Fitting a nanobody to a TipAS antibiotic-recognition domain

A protein surface that mixes oily and charged side chains poses a chemical problem. Its nonpolar groups gain from being covered, while its polar groups give up water at a cost unless a new partner is supplied. Such a surface, built from helix, strand and loop, is the site considered here on a TipAS antibiotic-recognition domain-containing protein from Phytohabitans houttuyneae.

The target sequence is: MLEVDEWWAGLTEAERELALRHRDDDPLHAEVVRQLYTPGAMWGEPARNGRGVDRWHWAPEVRDFLAGGCE

The starting binder is a nanobody of 122 residues: QVQLQESGGGSVQPGGSLTLSCAASGYTDGILVIGWFRQAPGKENEGVAAIFSRNGAKTYADSVKGRFTISRDNAKDTVYLRMNSLKPEDTAIYYCASLAFDEDEDLFQYYWGQGTQVTVSS

Predicted complex (target, then binder):
Amino acid sequence: MLEVDEWWAGLTEAERELALRHRDDDPLHAEVVRQLYTPGAMWGEPARNGRGVDRWHWAPEVRDFLAGGCE
Amino acid sequence: QVQLQESGGGSVQPGGSLTLSCAASGYTDGILVIGWFRQAPGKENEGVAAIFSRNGAKTYADSVKGRFTISRDNAKDTVYLRMNSLKPEDTAIYYCASLAFDEDEDLFQYYWGQGTQVTVSS
Repeated sequence: MLEVDEWWAGLTEAERELALRHRDDDPLHAEVVRQLYTPGAMWGEPARNGRGVDRWHWAPEVRDFLAGGCE
Repeated sequence: QVQLQESGGGSVQPGGSLTLSCAASGYTDGILVIGWFRQAPGKENEGVAAIFSRNGAKTYADSVKGRFTISRDNAKDTVYLRMNSLKPEDTAIYYCASLAFDEDEDLFQYYWGQGTQVTVSS
């Protein structure tokens, strides 16, 4: 299970700025995923081609944290 | 767009050691996670170990914790699985696998190597 506070503390300042900038995105852009992927922080749906992963989302607890709980 | 090639498989006696290598080539900057799966005869694929690109975090299946170590050589885009204290139940085809960005398809895809056989028997 992801500990959101520990996840946040482990990000660099630039990574935190990126996360906040994209906090309302749904789905997440691939560049955000490439830079910020951490197990449990985001997840992706099976792609229509049957072989990949597309349409990435913040995990609910991370989205809530970014929306107003990043203290 | 990422290519994975395993090596290092073979036959050993129980208690022996082997180290597997996985060479990644192509667009390796897009790798999110890379690691090892195995498939024993008559069984489904089992995740063994993985390493995550952003923070270097490692995960292991409970069945291999304390015996196997995953590591990475960033200079050569090579991932290693050091397997110690091998048991007959570790006998399987071991596959290197990765979730990585595919620039041509503009999405993340799973990539698999061709597999390398590990056999543990007396």

Numbering runs sequentially along each chain, without an antibody numbering scheme. All structures and binding outcomes here are computational estimates, and none has been measured.

The nanobody begins with all three binding loops on the target: Leu32 from CDR1, Phe52 and Arg54 from CDR2, and Leu99, Phe101, Phe108 and Tyr110 from CDR3. Each round makes its replacements in the best design so far.

The first round changes the binder's glutamate 105 to aspartate and phenylalanine 108 to isoleucine. Against the target, this variant is predicted to perform far worse than the starting design. Glu105 only grazes the target's Asn49, whereas Phe108 packs against Ala30, Val33, Arg34 and Trp56 and shares a backbone hydrogen bond with Val53. The variant has no reliable modelled position on the target. Loss of the broad ring is the likelier cause, although the two changes cannot be separated.

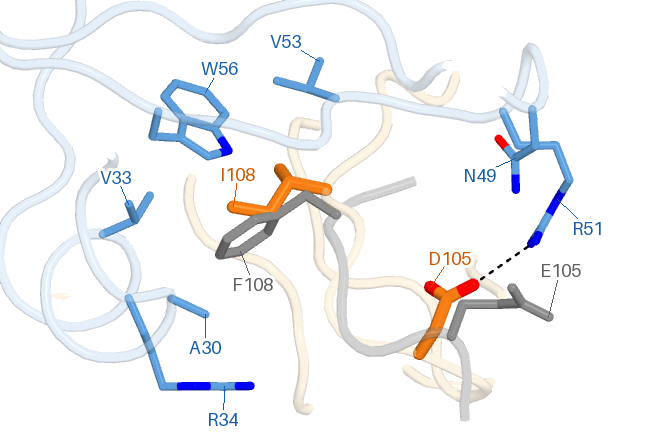
Phenylalanine 108 to isoleucine and glutamate 105 to aspartate near target Val33, Asn49 and Trp56, with old side chains gray, new ones orange and target residues blue. The close-ups each come from a single predicted structure, whose polar contacts are dashed; the description keeps to bonds found in a majority of the models.

Round two pairs leucine 32 to tryptophan with phenylalanine 108 to isoleucine. Against the best design so far, it loses heavily on predicted affinity, and its placement is uncertain. The binder's Leu32 lies against the target's Val33, Tyr37 and Trp56, sharing Val33 and Trp56 with Phe108. Enlarging one side chain while shrinking the other may spoil their joint fit.

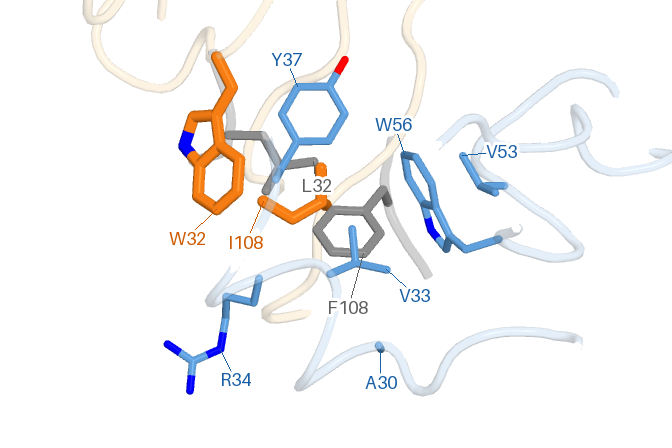
Phenylalanine 108 to isoleucine and leucine 32 to tryptophan beside target Val33, Tyr37 and Trp56.

In round three, following tyrosine 27 to methionine and leucine 99 to valine, the target is expected to be bound far more weakly. The binder's Tyr27, in CDR1, just brushes the target's Arg34, while Leu99 rests on Trp56. No dependable complex emerges. The shorter valine may fail to reach the tryptophan, though the loss of the tyrosine could also contribute.

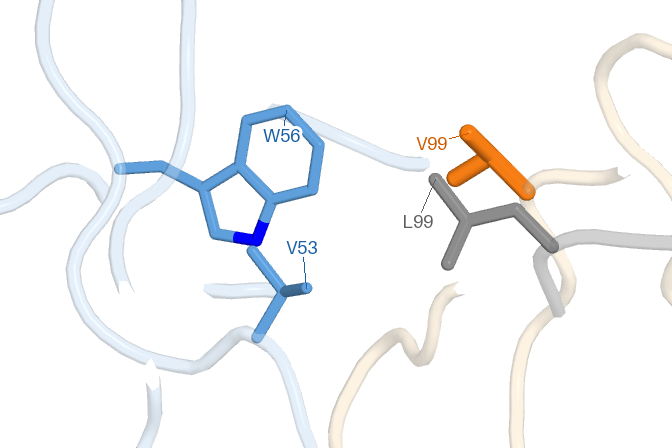
Leucine 99 to valine near target Val53 and Trp56.

Round four's replacements, glutamate 105 to methionine and phenylalanine 108 to glycine, severely compromise predicted affinity. Methionine removes a charge at the edge of the interface, and glycine removes the whole side chain that spans the target's helix at Val33 and its strand at Trp56. That probably leaves a gap, but the model offers no trustworthy arrangement to inspect.

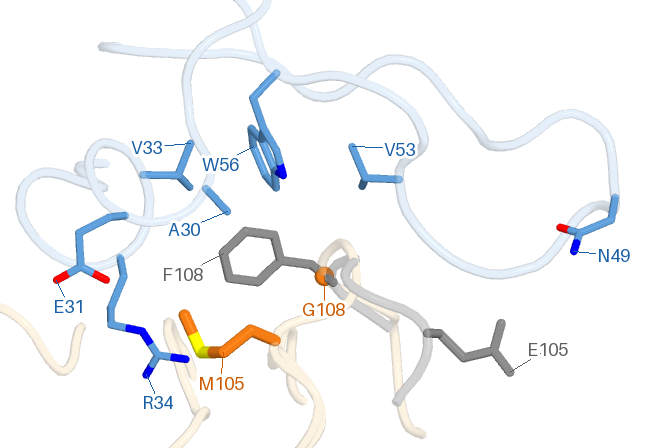
Phenylalanine 108 to glycine and glutamate 105 to methionine near target Val33, Arg34, Asn49 and Trp56.

Round five combines leucine 32 to serine with arginine 54 to lysine, and the variant is predicted to perform far worse. The binder's Arg54 forms a salt bridge with the target's Glu15, packs against Leu36 and hydrogen-bonds to Thr38. Lysine keeps the charge but has fewer hydrogen-bonding options, while serine offers little to the nonpolar surface that Leu32 covers. Either could explain why the variant cannot be placed with confidence.

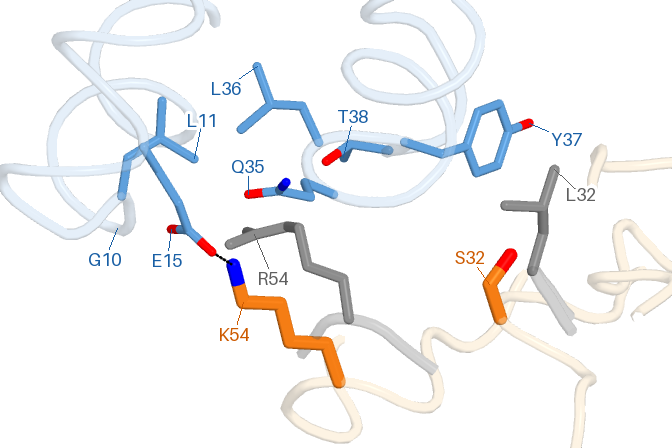
Arginine 54 to lysine and leucine 32 to serine near target Glu15, Leu36, Tyr37 and Thr38.

In round six, tyrosine 27 to phenylalanine with tyrosine 110 to serine loses on predicted affinity. The first replacement deletes only a hydroxyl, whereas the second deletes a ring that lies on the target's Val53. Uncovering that valine is a plausible cost, but the new contacts are too uncertain to confirm it.

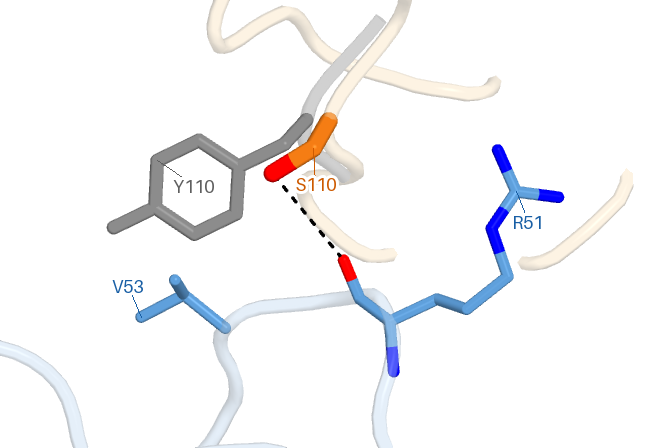
Tyrosine 110 to serine beside target Arg51 and Val53.

Following arginine 54 to tyrosine in round seven, the target is expected to be bound about as well as before. The salt bridge to the target's Glu15 disappears, and the new ring packs against Thr38 and Pro39. Elsewhere, the binder's Gln109 gains a hydrogen bond to the target's Asn49. These gains may offset the lost bridge, which also hints that serine was the more damaging change in round five. Arg54 stays.

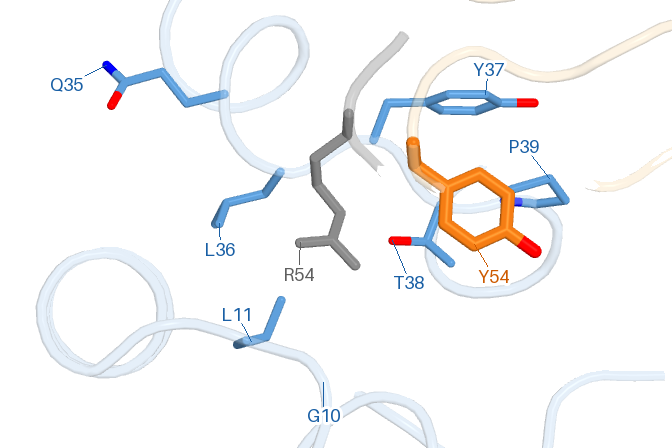
Arginine 54 to tyrosine near target Leu36, Thr38 and Pro39.

Round eight's replacement, alanine 57 to lysine in CDR2, leaves predicted affinity about the same. Neither side chain makes a lasting contact with the target, so the added charge presumably remains in water. It is not kept.

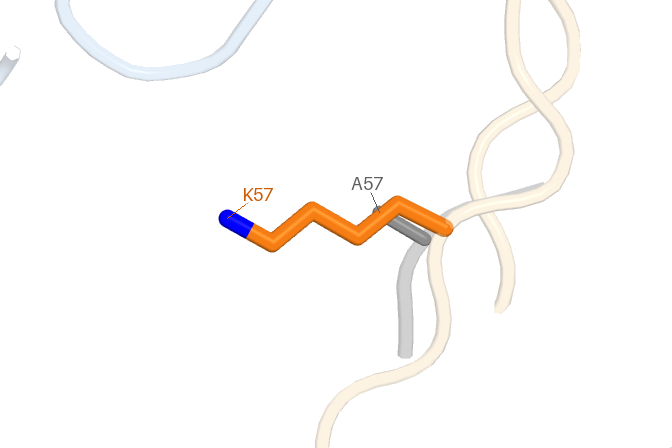
Alanine 57 to lysine, with no target residue close enough to be drawn.

Round nine changes asparagine 55 to arginine and aspartate 104 to glutamate, and the variant is predicted to perform on par with the best design so far. The binder's Asn55 hardly meets the target's Thr38, but Arg55 forms a salt bridge with Glu15 and a hydrogen bond to the backbone of Gly10. Position 104 has no stable contact in either form. The new bonds may only repay the cost of shedding water and immobilizing a long side chain. The starting design remains in place.

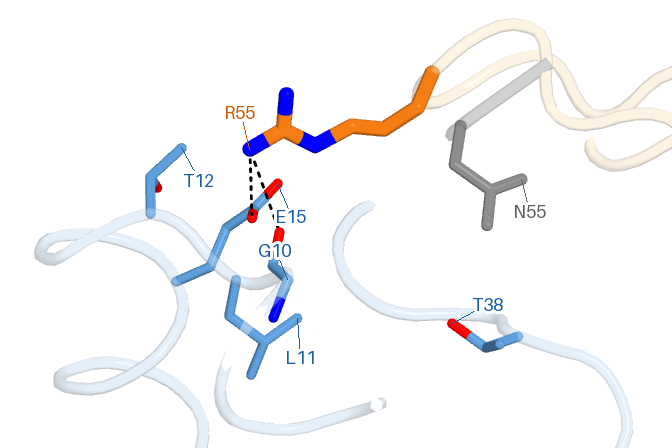
Asparagine 55 to arginine near target Gly10, Glu15 and Thr38.

In round ten, leucine 107 to valine with glutamine 109 to leucine wins on predicted affinity. The binder's Leu107 skims several target residues from Ala47 to Asp54, while Val107 settles against Asp54. Gln109 likewise makes only glancing contacts, while Leu109 packs against Arg51, whose side chain has a nonpolar stem. The binder's Tyr110 also gains contact with the target's Arg51 and Gly52. Together the replacements appear to seat CDR3 more closely along this loop and strand, and both are carried forward.

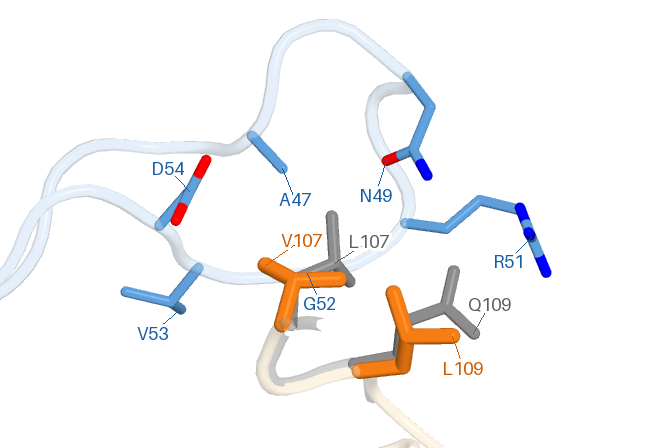
Leucine 107 to valine and glutamine 109 to leucine along target Arg51, Gly52, Val53 and Asp54.

Following leucine 99 to alanine and phenylalanine 108 to aspartate in round eleven, the target is expected to be bound far more weakly than by the best design so far. The binder's Leu99 now covers the target's Val53 as well as Trp56, next to Phe108. The pair strips away nonpolar bulk and introduces a charge that would be costly to bury, which may be why no convincing complex is found.

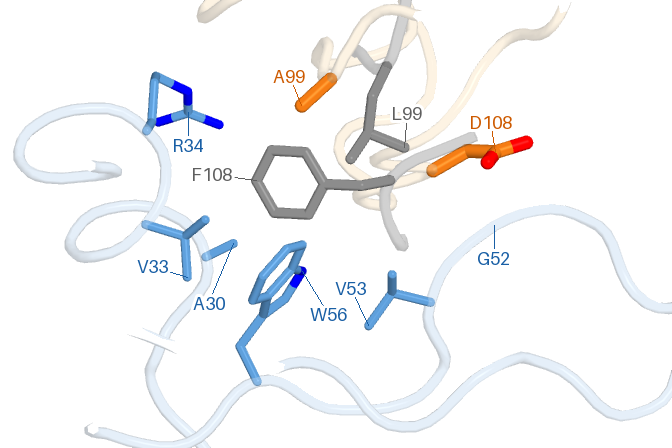
Phenylalanine 108 to aspartate and leucine 99 to alanine near target Val33, Val53 and Trp56.

Round twelve's replacement, phenylalanine 52 to tyrosine, spares predicted affinity without raising it. Both rings pack against the target's Tyr37 and Pro39, so the hydroxyl seems to be accommodated without adding anything useful. Phe52 is retained.

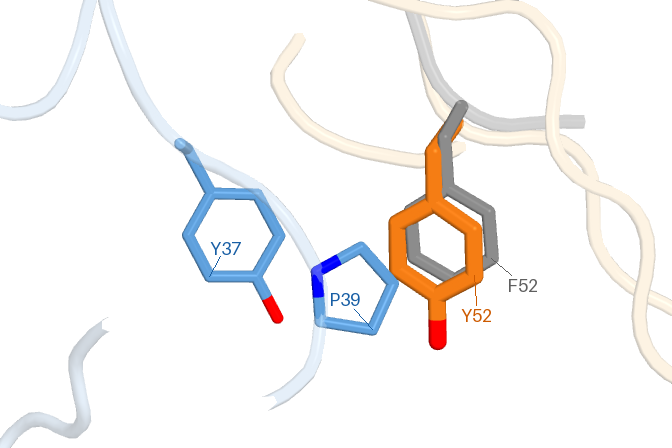
Phenylalanine 52 to tyrosine against target Tyr37 and Pro39.

Round thirteen joins aspartate 29 to glycine with leucine 99 to glutamate, and the variant is predicted to perform far worse. The binder's Asp29 has no persistent target contact in the parent design, though glycine could loosen CDR1. Glutamate brings a carboxylate to the position facing the target's Val53 and Trp56, a poor chemical match and the likelier cause. The binding arrangement is unresolved.

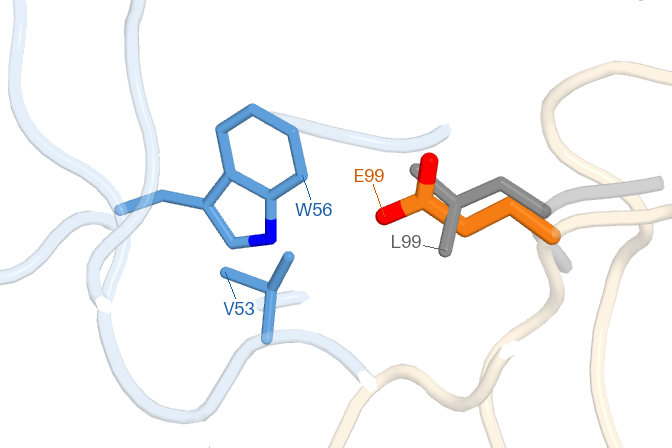
Leucine 99 to glutamate beside target Val53 and Trp56.

In round fourteen, asparagine 55 to glycine with alanine 57 to glycine wins on predicted affinity. The faint contact between the binder's Asn55 and the target's Thr38 goes, and neither glycine holds a contact of its own. Over in CDR1, Tyr27 gains a hydrogen bond to the target's Arg34. The local contacts do not explain the improvement, though glycine may let CDR2 adopt a less strained shape. Both replacements are carried forward.

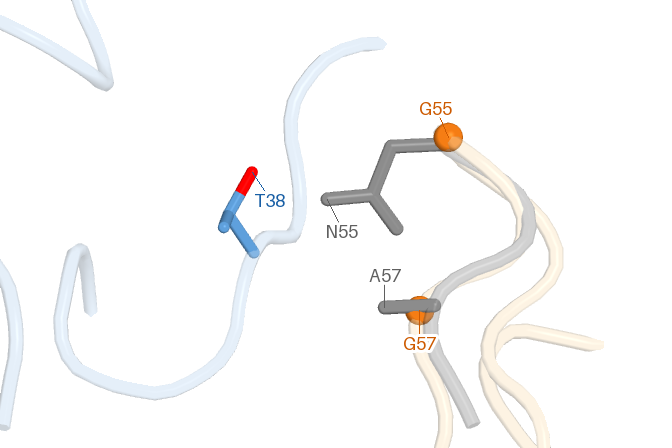
Asparagine 55 to glycine and alanine 57 to glycine near target Thr38.

Following phenylalanine 52 to histidine and phenylalanine 108 to tyrosine in round fifteen, the target is expected to be bound far more weakly. His52 keeps the target's Pro39 but loses Tyr37. Tyr108 keeps Val33, Trp56 and the backbone bond to Val53, but loses Ala30 and Arg34. Other contacts shift too: the binder's Phe101 leaves Ala30 and its Tyr27 loses the bond to Arg34, while Leu32 and Arg54 find some new partners. Both new rings are more polar and cover fewer target residues, so either may be responsible.

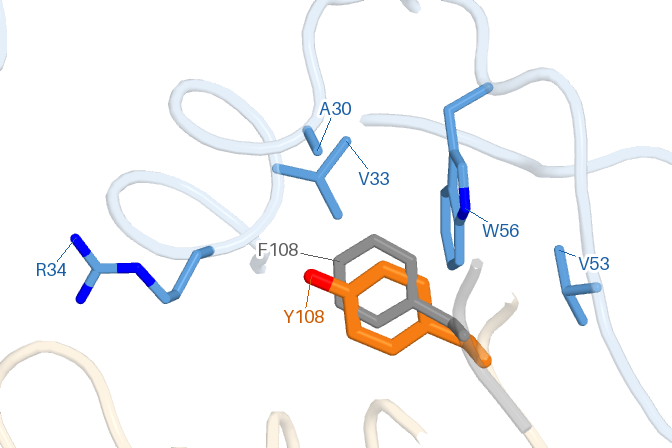
Phenylalanine 108 to tyrosine among target Ala30, Val33, Arg34 and Trp56.

Round sixteen's replacement, leucine 32 to methionine, compromises predicted affinity. Met32 still reaches the target's Tyr37 and Trp56 but no longer Val33. Hydrogen bonds from the binder's Tyr27 to Arg34 and from its Arg54 to the Gly10 backbone also lapse. Since methionine is nonpolar too, the result suggests that leucine's branched shape matters here.

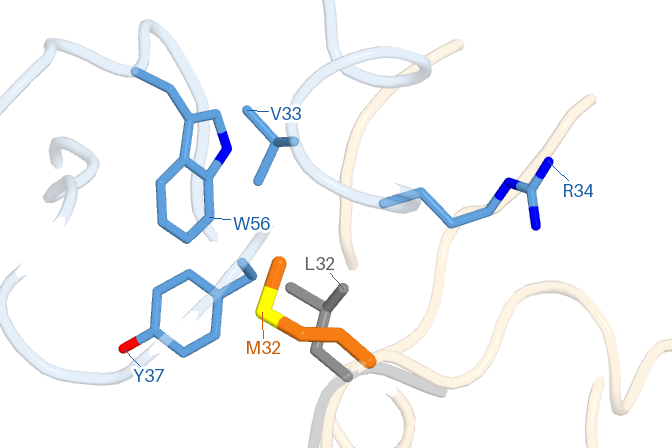
Leucine 32 to methionine beside target Val33, Tyr37 and Trp56.

Round seventeen changes leucine 109 to histidine, and the variant is predicted to perform far worse. His109 trades packing against the target's Arg51 for a hydrogen bond to Asn49, and the binder's Tyr27 again loses its bond to Arg34. Nonpolar contact with the arginine appears to be worth more than the new polar link.

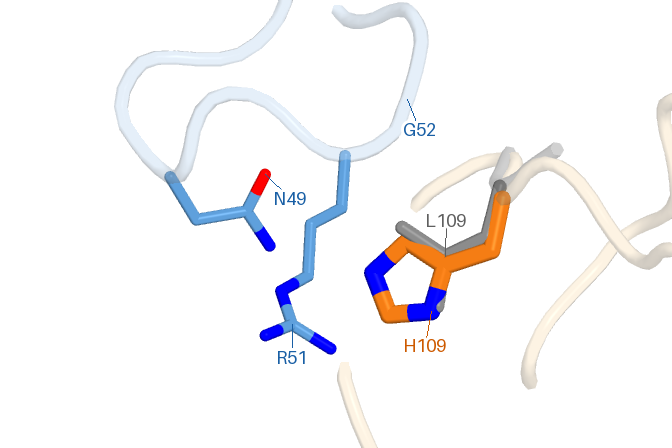
Leucine 109 to histidine near target Asn49, Arg51 and Gly52.

In round eighteen, phenylalanine 101 to leucine wins on predicted affinity. Phe101 touches the target's Ala30 and Arg34, but Leu101 touches only Arg34. The hydrogen bonds from the binder's Tyr27 to Arg34 and from its Arg54 to Gly10 are lost as well, so their loss alone is unlikely to explain the earlier declines. The contacts do not account for this gain, although a smaller side chain may sit more easily against the helix. Leu101 is carried forward.

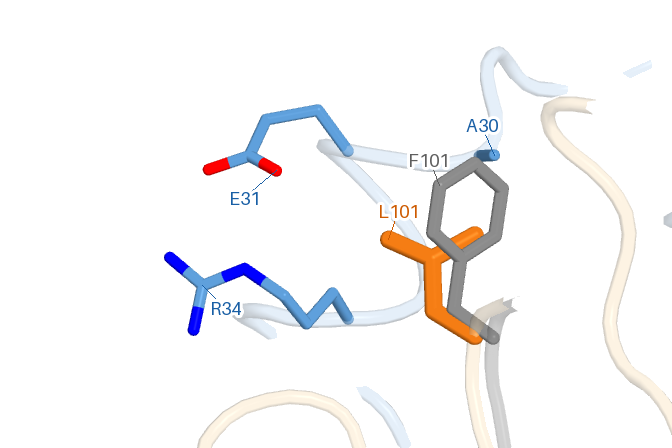
Phenylalanine 101 to leucine beside target Ala30 and Arg34.

Following phenylalanine 108 to tryptophan in round nineteen, the target is expected to be bound far more weakly than by the best design so far. Trp108 retains all of the phenylalanine's partners and adds packing against the target's Val53, so lost contacts are not the explanation. The larger ring may crowd the site. Because this replacement comes alone, it gives the clearest evidence that position 108 is selective.

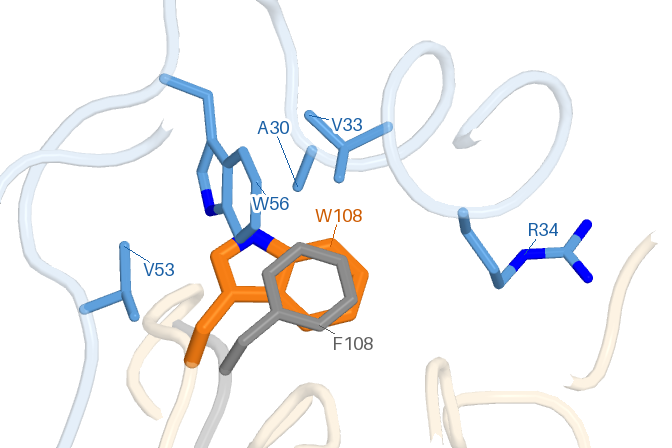
Phenylalanine 108 to tryptophan among target Ala30, Val33, Arg34, Val53 and Trp56.

The best design overall is that of round eighteen, which differs from the start by Gly55, Gly57, Leu101, Val107 and Leu109. It is predicted to bind far better than the starting nanobody, and its interface is modelled with moderate confidence.

Its sequence is: QVQLQESGGGSVQPGGSLTLSCAASGYTDGILVIGWFRQAPGKENEGVAAIFSRGGGKTYADSVKGRFTISRDNAKDTVYLRMNSLKPEDTAIYYCASLALDEDEDVFLYYWGQGTQVTVSS

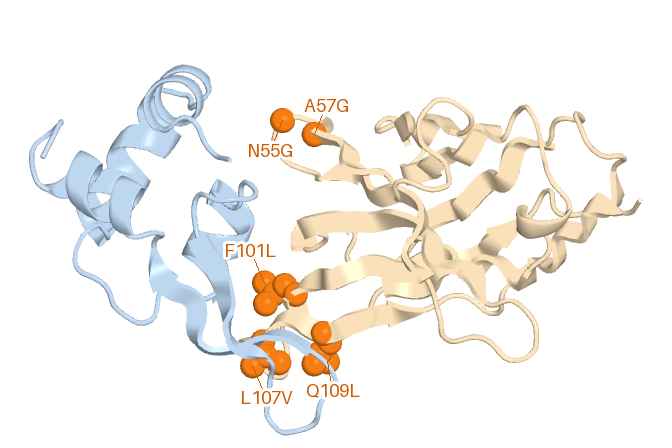
The whole final complex, with the target pale blue, the binder pale orange and the side chains that differ from the start as orange spheres.

The predictions favor a binder that covers the target's Val33, Tyr37, Val53 and Trp56 with closely fitted nonpolar side chains. Binder position 108 does best with phenylalanine and position 32 with leucine. Leucine is also the safest choice at 99, although its alternatives appear only in paired replacements. Along the target's Arg51 to Asp54, the favored combination is Val107, Leu109 and Tyr110, with backbone hydrogen bonds from binder positions 108 and 110 to the target's Val53 and Arg51. Against the target's Arg34, leucine is preferred to phenylalanine at 101.

In CDR2, the predictions accept phenylalanine or tyrosine at 52 against the target's Tyr37 and Pro39, accept arginine or tyrosine at 54, and favor glycines at 55 and 57 together. They argue against charged or undersized residues in the nonpolar center, tryptophan at 108 and histidine at 109. An added salt bridge or a longer list of contacts does not by itself improve predicted binding at this site.